Interviewer: The target is a tail protein from metagenomes, possibly a single domain of it: MARVTRTITSDAFTDPVKLSGYFNLSISGTWTGTITVQRSFDLGDTWHDVDTFTANTEEYGLEPEHTNAVYYRIGAKSSAFTGGSCNLRLSN

The starting nanobody, numbered sequentially along its chain, is: QVQLVESGGGLVQPRGSLRLSCAASGFTFSNRLMSWYRQAPGKEREMVSTISSDGRYTNYSDSVKGRFTISRDNAKNTVYLHMNSLKPEDTAVYYCNAGVFRRNPWGQGTQVTVSS

Predicted starting complex, target first:
Amino acid sequence: MARVTRTITSDAFTDPVKLSGYFNLSISGTWTGTITVQRSFDLGDTWHDVDTFTANTEEYGLEPEHTNAVYYRIGAKSSAFTGGSCNLRLSN
Amino acid sequence: QVQLVESGGGLVQPRGSLRLSCAASGFTFSNRLMSWYRQAPGKEREMVSTISSDGRYTNYSDSVKGRFTISRDNAKNTVYLHMNSLKPEDTAVYYCNAGVFRRNPWGQGTQVTVSS
Repeated sequence: MARVTRTITSDAFTDPVKLSGYFNLSISGTWTGTITVQRSFDLGDTWHDVDTFTANTEEYGLEPEHTNAVYYRIGAKSSAFTGGSCNLRLSN
Repeated sequence: QVQLVESGGGLVQPRGSLRLSCAASGFTFSNRLMSWYRQAPGKEREMVSTISSDGRYTNYSDSVKGRFTISRDNAKNTVYLHMNSLKPEDTAVYYCNAGVFRRNPWGQGTQVTVSS
């Protein structure tokens, strides 16, 4: 089981979390801006955008890769967080 | 409105080749991971391949690795699946998907049938 959380008030990401198979995403709070989910195939050296969110969300994702470590993070890219406080979670 | 339209499926003999295309509109294609999935009758939909938003990183299921190649053209908002050395077990409806989340859009699919 894997889990990462962070409450952000500025441009920042959660710590990386290794995910495979089904996983949960939670975005909550009172905030404005754009939240981005990213994943990495090289242990966090480079990150690739997966999706973006502009509102509170509870969602399921599916990471199909089972044979290599795939890391995820969720947060706000540079200049993407515009106000408030946002609670972020990725878990399975 | 987000649309994904798959094409290029058909009937092909074993060891044949096909190229599938997925034309995307209604979202910023260059910011999205793209994937191909397939579903055979009576089976769950399974991942075939993924490609990162910039095209630099690809993954393949073990069943297709070495035979299929995913690529994308961000200028044309299109993702491709080049299928070589096709086998009867590759018979399925092939879908593209724009992301990894359930809410993410799916196309209507294109049928690939491999038989002699």

Designer: All structures and outcomes here come from comparing computed models of the interface, not from measurement.

Interviewer: In the binder, Asp54 of CDR2 grazes target His48, and Asn104 of CDR3 hydrogen-bonds to target Asp51. Asp54→Ser/Asn104→Tyr: keep or toss?

Designer: Toss; predicted binding worsens. The variant has no reliable placement on the target, and this pair alone cannot show which substitution is responsible.

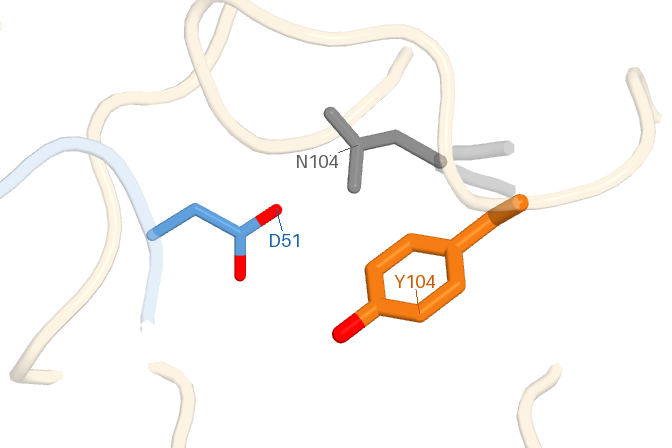
Asn104→Tyr near target Asp51, overlaid on the earlier pose, with the old side chain gray, the new one orange and target residues blue. Each close-up shows one of several predicted models, with close polar atoms joined by dashes; the text goes by what most predictions agree on, which may be fewer bonds.

Interviewer: Will the target be bound less tightly after Asn104→Tyr alone?

Designer: Yes, less tightly, the prediction says, and again the pose is uncertain. This substitution is enough to do harm, perhaps because a bulky ring cannot replace the small amide beside target Asp51.

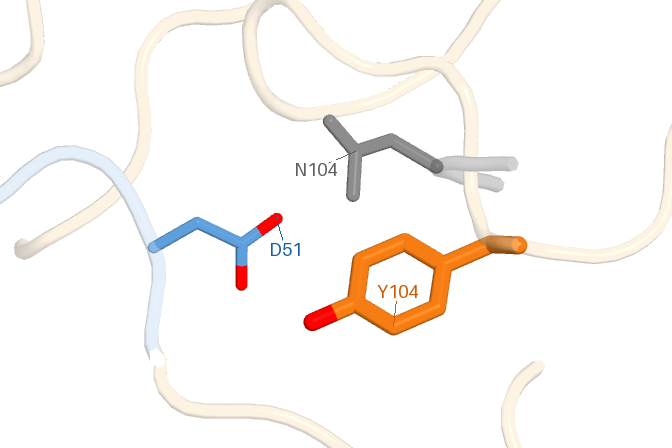
Asn104→Tyr beside target Asp51.

Interviewer: Binder Ser53, in CDR2, only brushes target Asp49. What would you expect Ser53→Asp to do to binding, if anything?

Designer: Probably strengthen it greatly, so this becomes the parent sequence. The aspartate rests against target His48 and hydrogen-bonds to it. A carboxylate is a good partner for a histidine ring, which likely explains the gain.

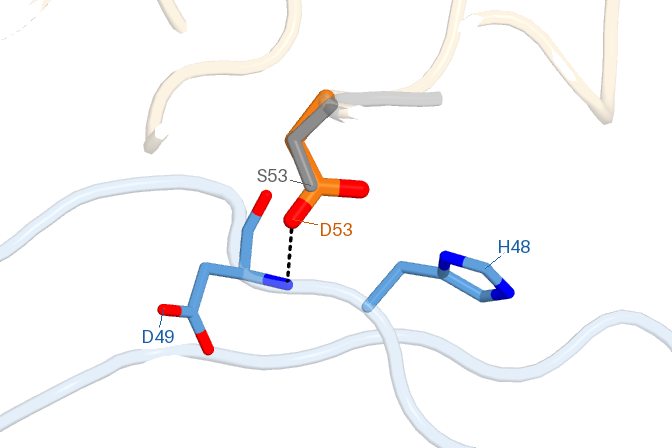
Ser53→Asp with target His48 and Asp49.

Interviewer: In CDR3, Val100 lies against target Phe23 and Val50 and shares a backbone hydrogen bond with target Leu62. Val100→Ile: keep or toss?

Designer: Either. Predicted binding is about the same, so the parent sequence retains valine. Isoleucine preserves those contacts and also reaches target Tyr72, apparently fitting without adding much.

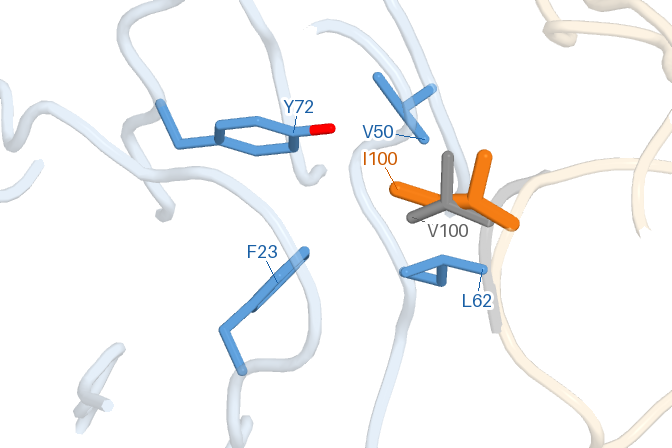
Val100→Ile among target Phe23, Val50, Leu62 and Tyr72.

Interviewer: Binder Asp53 bonds to target His48, which binder Asp54 just grazes. Will the hold be looser after Asp53→Ser/Asp54→Pro?

Designer: Yes, looser in the model. Neither new residue makes a lasting contact. Binder Asn59 loses its hydrogen bond to target Glu65, though binder Arg103 gains a backbone bond to target Glu59. Giving up Asp53 could explain the decline, leaving proline's effect unknown.

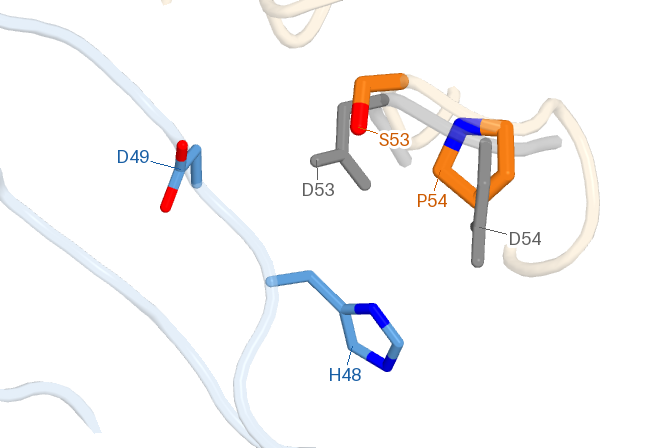
Asp53→Ser/Asp54→Pro near target His48 and Asp49.

Interviewer: Arg103 of CDR3 forms a salt bridge with target Asp51, bonds to the backbone of target Thr52 and leans on target Phe53. What should Arg103→Met do to binding?

Designer: Probably weaken it. Methionine still meets Phe53 but loses both polar interactions, suggesting that this acidic spot needs a positive charge as well as a long chain.

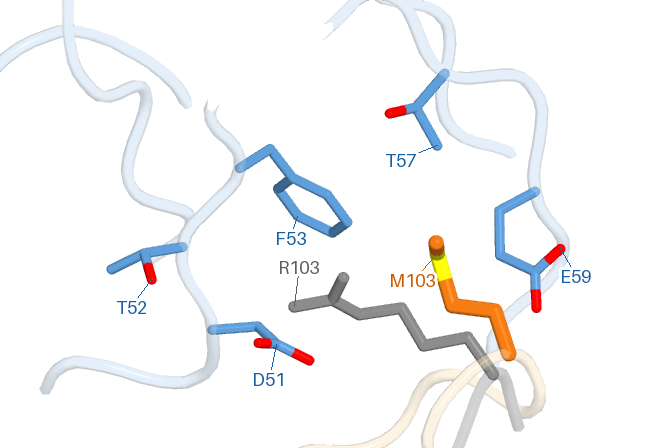
Arg103→Met with target Asp51, Thr52, Phe53 and Glu59.

Interviewer: Asp53→Ile replaces the binder's hydrogen-bonding partner for target His48. Keep or toss?

Designer: Toss; computed binding worsens sharply, and no dependable pose emerges. Isoleucine's branched hydrocarbon cannot accept a hydrogen bond and probably suits this polar patch poorly.

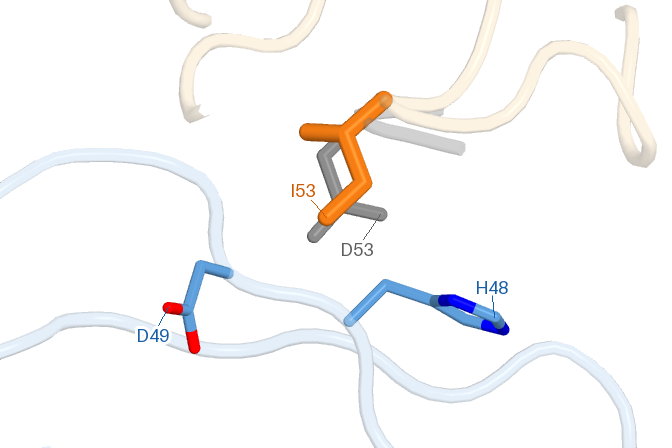
Asp53→Ile beside target His48 and Asp49.

Interviewer: In the parent sequence, Ser52 of CDR2 has no consistent contact, while Arg102 of CDR3 rests on target Tyr60. Will binding be less tight after Ser52→Leu/Arg102→Trp?

Designer: Yes, it is predicted to be less tight. Leucine reaches target Phe41 and His48, while tryptophan stays on Tyr60 and makes a backbone bond to target Glu59. Hydrogen bonds appear elsewhere too, but binder Arg32 loses its packing against target Asp51, as does binder Leu33 against target Arg39 and Val50. Those CDR1 losses may outweigh the gains.

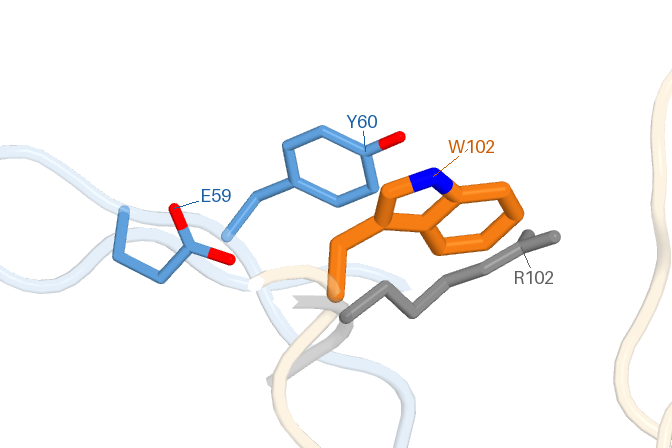
Arg102→Trp with target Glu59 and Tyr60.

Interviewer: And what do you expect from Ser52→Leu by itself?

Designer: Probably much weaker binding, with no convincing pose. Although the serine has no steady partner, a larger residue may force CDR2 to sit differently. Trp102 seems to have softened that damage in the paired variant.

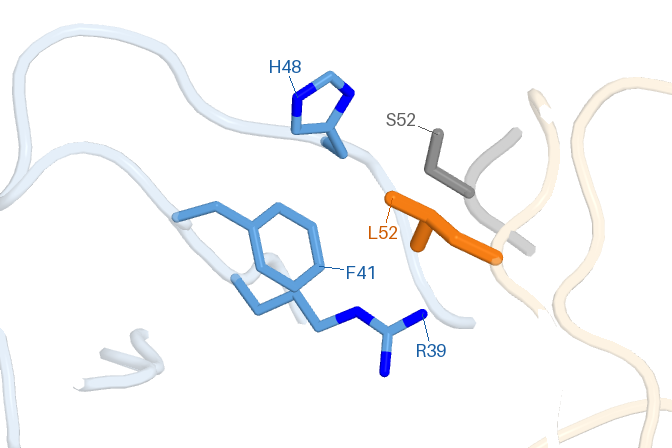
Ser52→Leu near target Arg39, Phe41 and His48.

Interviewer: Arg32 of CDR1 lies against target Asp51 and forms a salt bridge with it. Changing it along with that same serine gives Arg32→Ser/Ser52→Gly. Keep or toss?

Designer: Toss; modelled binding is far worse, and the nanobody cannot be placed with confidence. Removing the charge pair is a plausible cause, but glycine could also loosen CDR2.

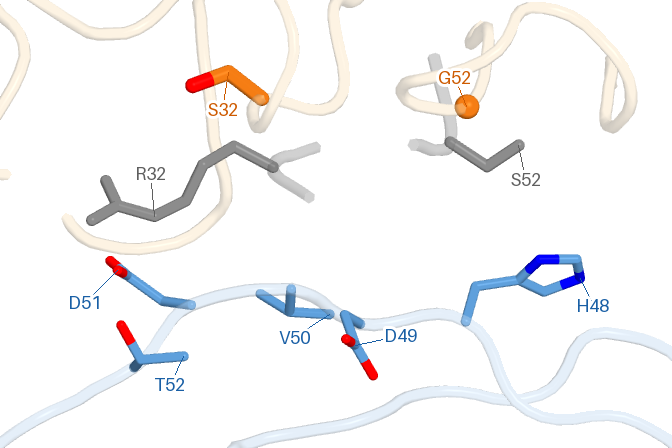
Arg32→Ser/Ser52→Gly along the target stretch from His48 to Thr52.

Interviewer: Gly99, in CDR3, skims target Val50 and Asp51. Will the target be held less tightly after Gly99→Pro?

Designer: Yes, less tightly, by prediction. Proline finds no stable contact, and despite some new packing elsewhere, binder Arg103 loses its bond to the backbone of target Thr52. The rigid ring may distort the loop.

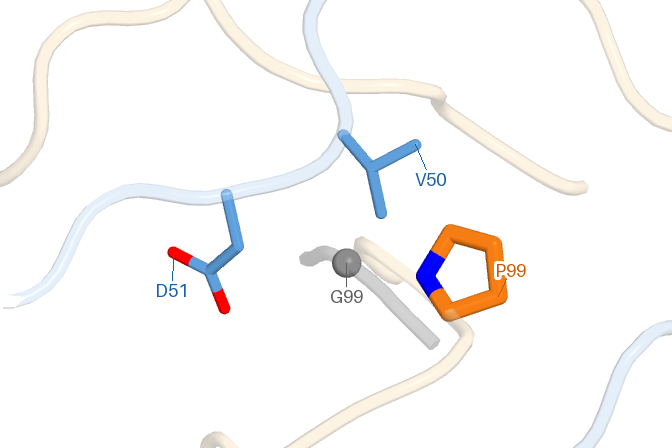
Gly99→Pro beside target Val50 and Asp51.

Interviewer: Tyr57 of CDR2 sits against target Phe41 and His48. How would you expect Tyr57→Thr to affect binding?

Designer: It probably weakens it. Threonine keeps Phe41 but loses His48, and new hydrogen bonds from binder Arg102 to target Glu59 and Tyr60 do not compensate. Tyrosine's broad ring seems better able to span Phe41 and His48.

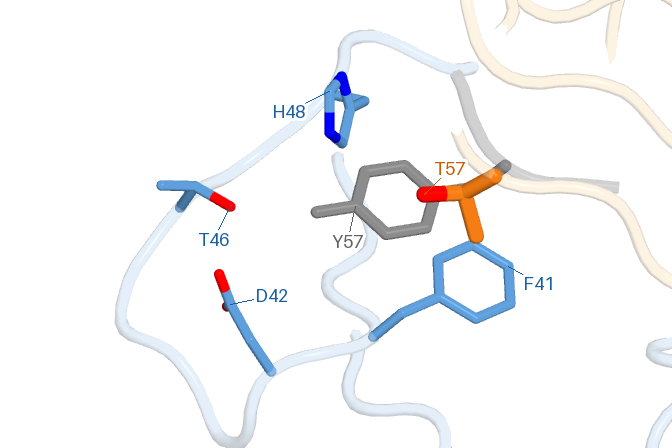
Tyr57→Thr with target Phe41 and His48.

Interviewer: Arg32→Asn/Gly99→Phe changes the CDR1 partner of target Asp51 and the glycine skimming target Val50 and Asp51. Keep or toss?

Designer: Toss; expected binding falls steeply, with no trustworthy pose. Asparagine cannot form the salt bridge, and phenylalanine may crowd the space beside the loop. Either or both could be responsible.

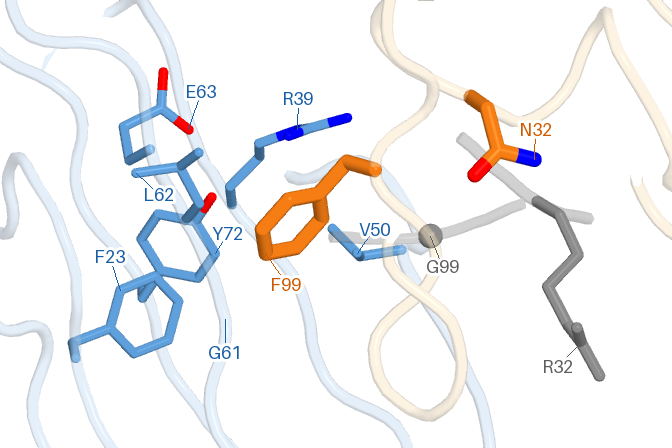
Arg32→Asn/Gly99→Phe with target Phe23, Arg39, Val50, Leu62 and Tyr72.

Interviewer: Binder Asp54 grazes target His48, while binder Tyr57 covers both it and target Phe41. Will binding be looser after Asp54→Tyr/Tyr57→Gly?

Designer: Yes, far looser in the prediction. Gly57 makes no lasting contact, although Tyr54 takes over both target rings and hydrogen-bonds to His48. Binder Asp53 gains a salt bridge with target Arg39, while CDR1 loses packing against target Arg39, Val50 and Asp51. Relocating the tyrosine appears to shift the binder into a poorer arrangement.

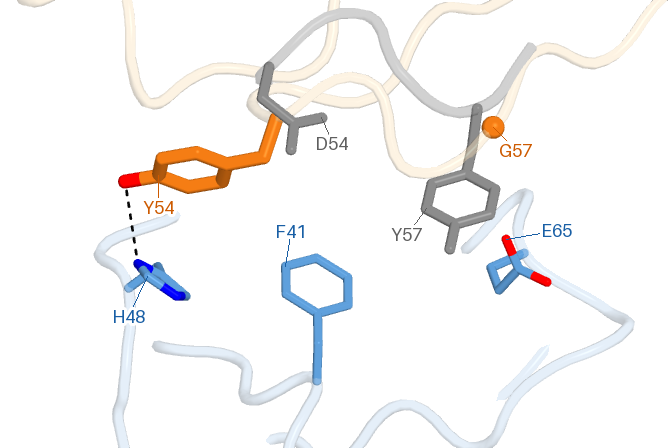
Asp54→Tyr/Tyr57→Gly near target Phe41, His48 and Glu65, with the old binder overlaid on the new pose.

Interviewer: Binder Val100 contacts target Phe23, Val50 and Leu62, and binder Arg103 engages target Asp51, Thr52 and Phe53. What would Val100→Ile/Arg103→Lys do to binding, if anything?

Designer: Probably strengthen it greatly, and this becomes the parent sequence. Ile100 adds target Tyr72, though its backbone bond to Leu62 disappears. Lys103 keeps arginine's interactions and adds a backbone bond to target Glu59, while binder Asn104 regains its bond to Asp51. Isoleucine alone changed little, so I suspect the slimmer lysine lets CDR3 settle better, although it may need isoleucine to do so.

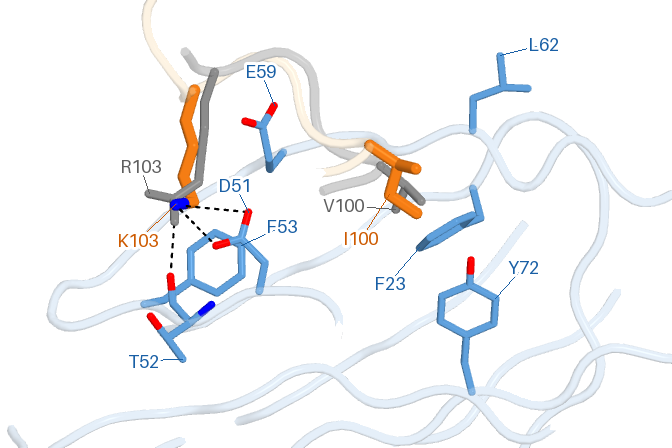
Val100→Ile/Arg103→Lys among target Phe23, Asp51, Thr52, Phe53, Glu59, Leu62 and Tyr72.

Interviewer: Asn31, in CDR1, lightly touches target Asp49 and Val50. Asn31→Val: keep or toss?

Designer: Toss; predicted binding is much worse. Valine still brushes Asp49, and so small a change in contacts does not explain so large a drop.

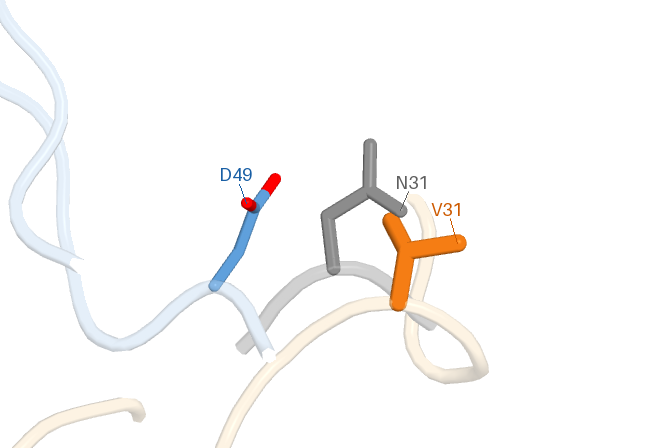
Asn31→Val beside target Asp49.

Interviewer: Thr50 of CDR2 is just within reach of target Arg39 and Pro64, and binder Ile100 nestles against target Phe23, Val50 and Tyr72. Will the target be bound less tightly after Thr50→Asp/Ile100→Tyr?

Designer: Yes, less tightly, as modelled. Asp50 forms a salt bridge with Arg39. Tyr100 hydrogen-bonds to Arg39 and the backbone of target Leu62, and lies against Val50, Leu62 and Pro64, but leaves Phe23 and Tyr72. The binder also loses bonds from Asn59 to target Glu65 and from Lys103 to target Glu59. The new polar contacts may not repay those losses.

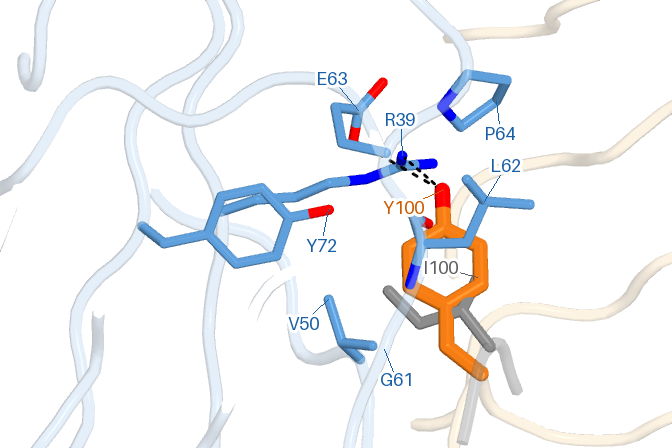
Ile100→Tyr among target Arg39, Val50, Leu62, Pro64 and Tyr72.

Interviewer: Which design comes out best overall?

Designer: The one carrying Ser53→Asp/Val100→Ile/Arg103→Lys. It is predicted to bind far better than the start, with moderate confidence in its interface. Its sequence is: QVQLVESGGGLVQPRGSLRLSCAASGFTFSNRLMSWYRQAPGKEREMVSTISDDGRYTNYSDSVKGRFTISRDNAKNTVYLHMNSLKPEDTAVYYCNAGIFRKNPWGQGTQVTVSS

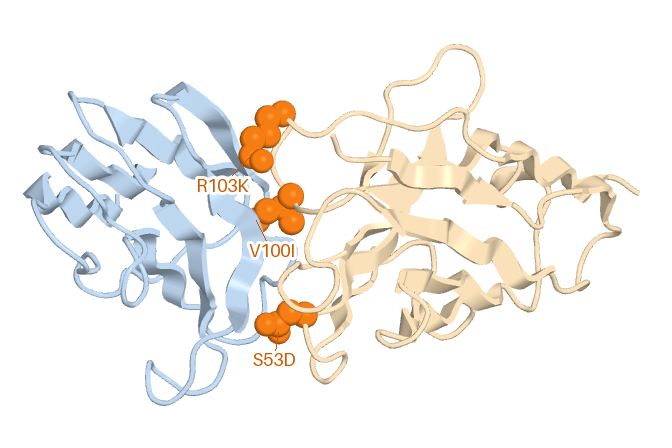
The final complex, with the target pale blue, the binder pale orange and the side chains from Ser53→Asp/Val100→Ile/Arg103→Lys as orange spheres.

Interviewer: What does this target want from a binder?

Designer: The predictions favor a CDR3 that lays hydrophobic side chains on the target's strands. Binder Ile100 meets target Phe23, Val50 and Tyr72. Binder Phe101, never varied, covers a patch including target Phe23, Leu25, Val37 and Phe53, while binder Arg102 rests on target Tyr60.

Around target Asp51, they favor positive charges and hydrogen-bond donors: binder Arg32, Asn104 and Lys103, the last in combination with Ile100. In CDR2, they favor a carboxylate at 53 for target His48 and an aromatic ring at 57 spanning target Phe41 and His48.

They also favor leaving binder Asn31, Ser52 and Gly99 alone, despite their sparse contacts, and avoiding a hydrophobic residue at 53, an uncharged one at 103 or a bulky one at 104. In these models, new contacts tend not to help when they displace established ones.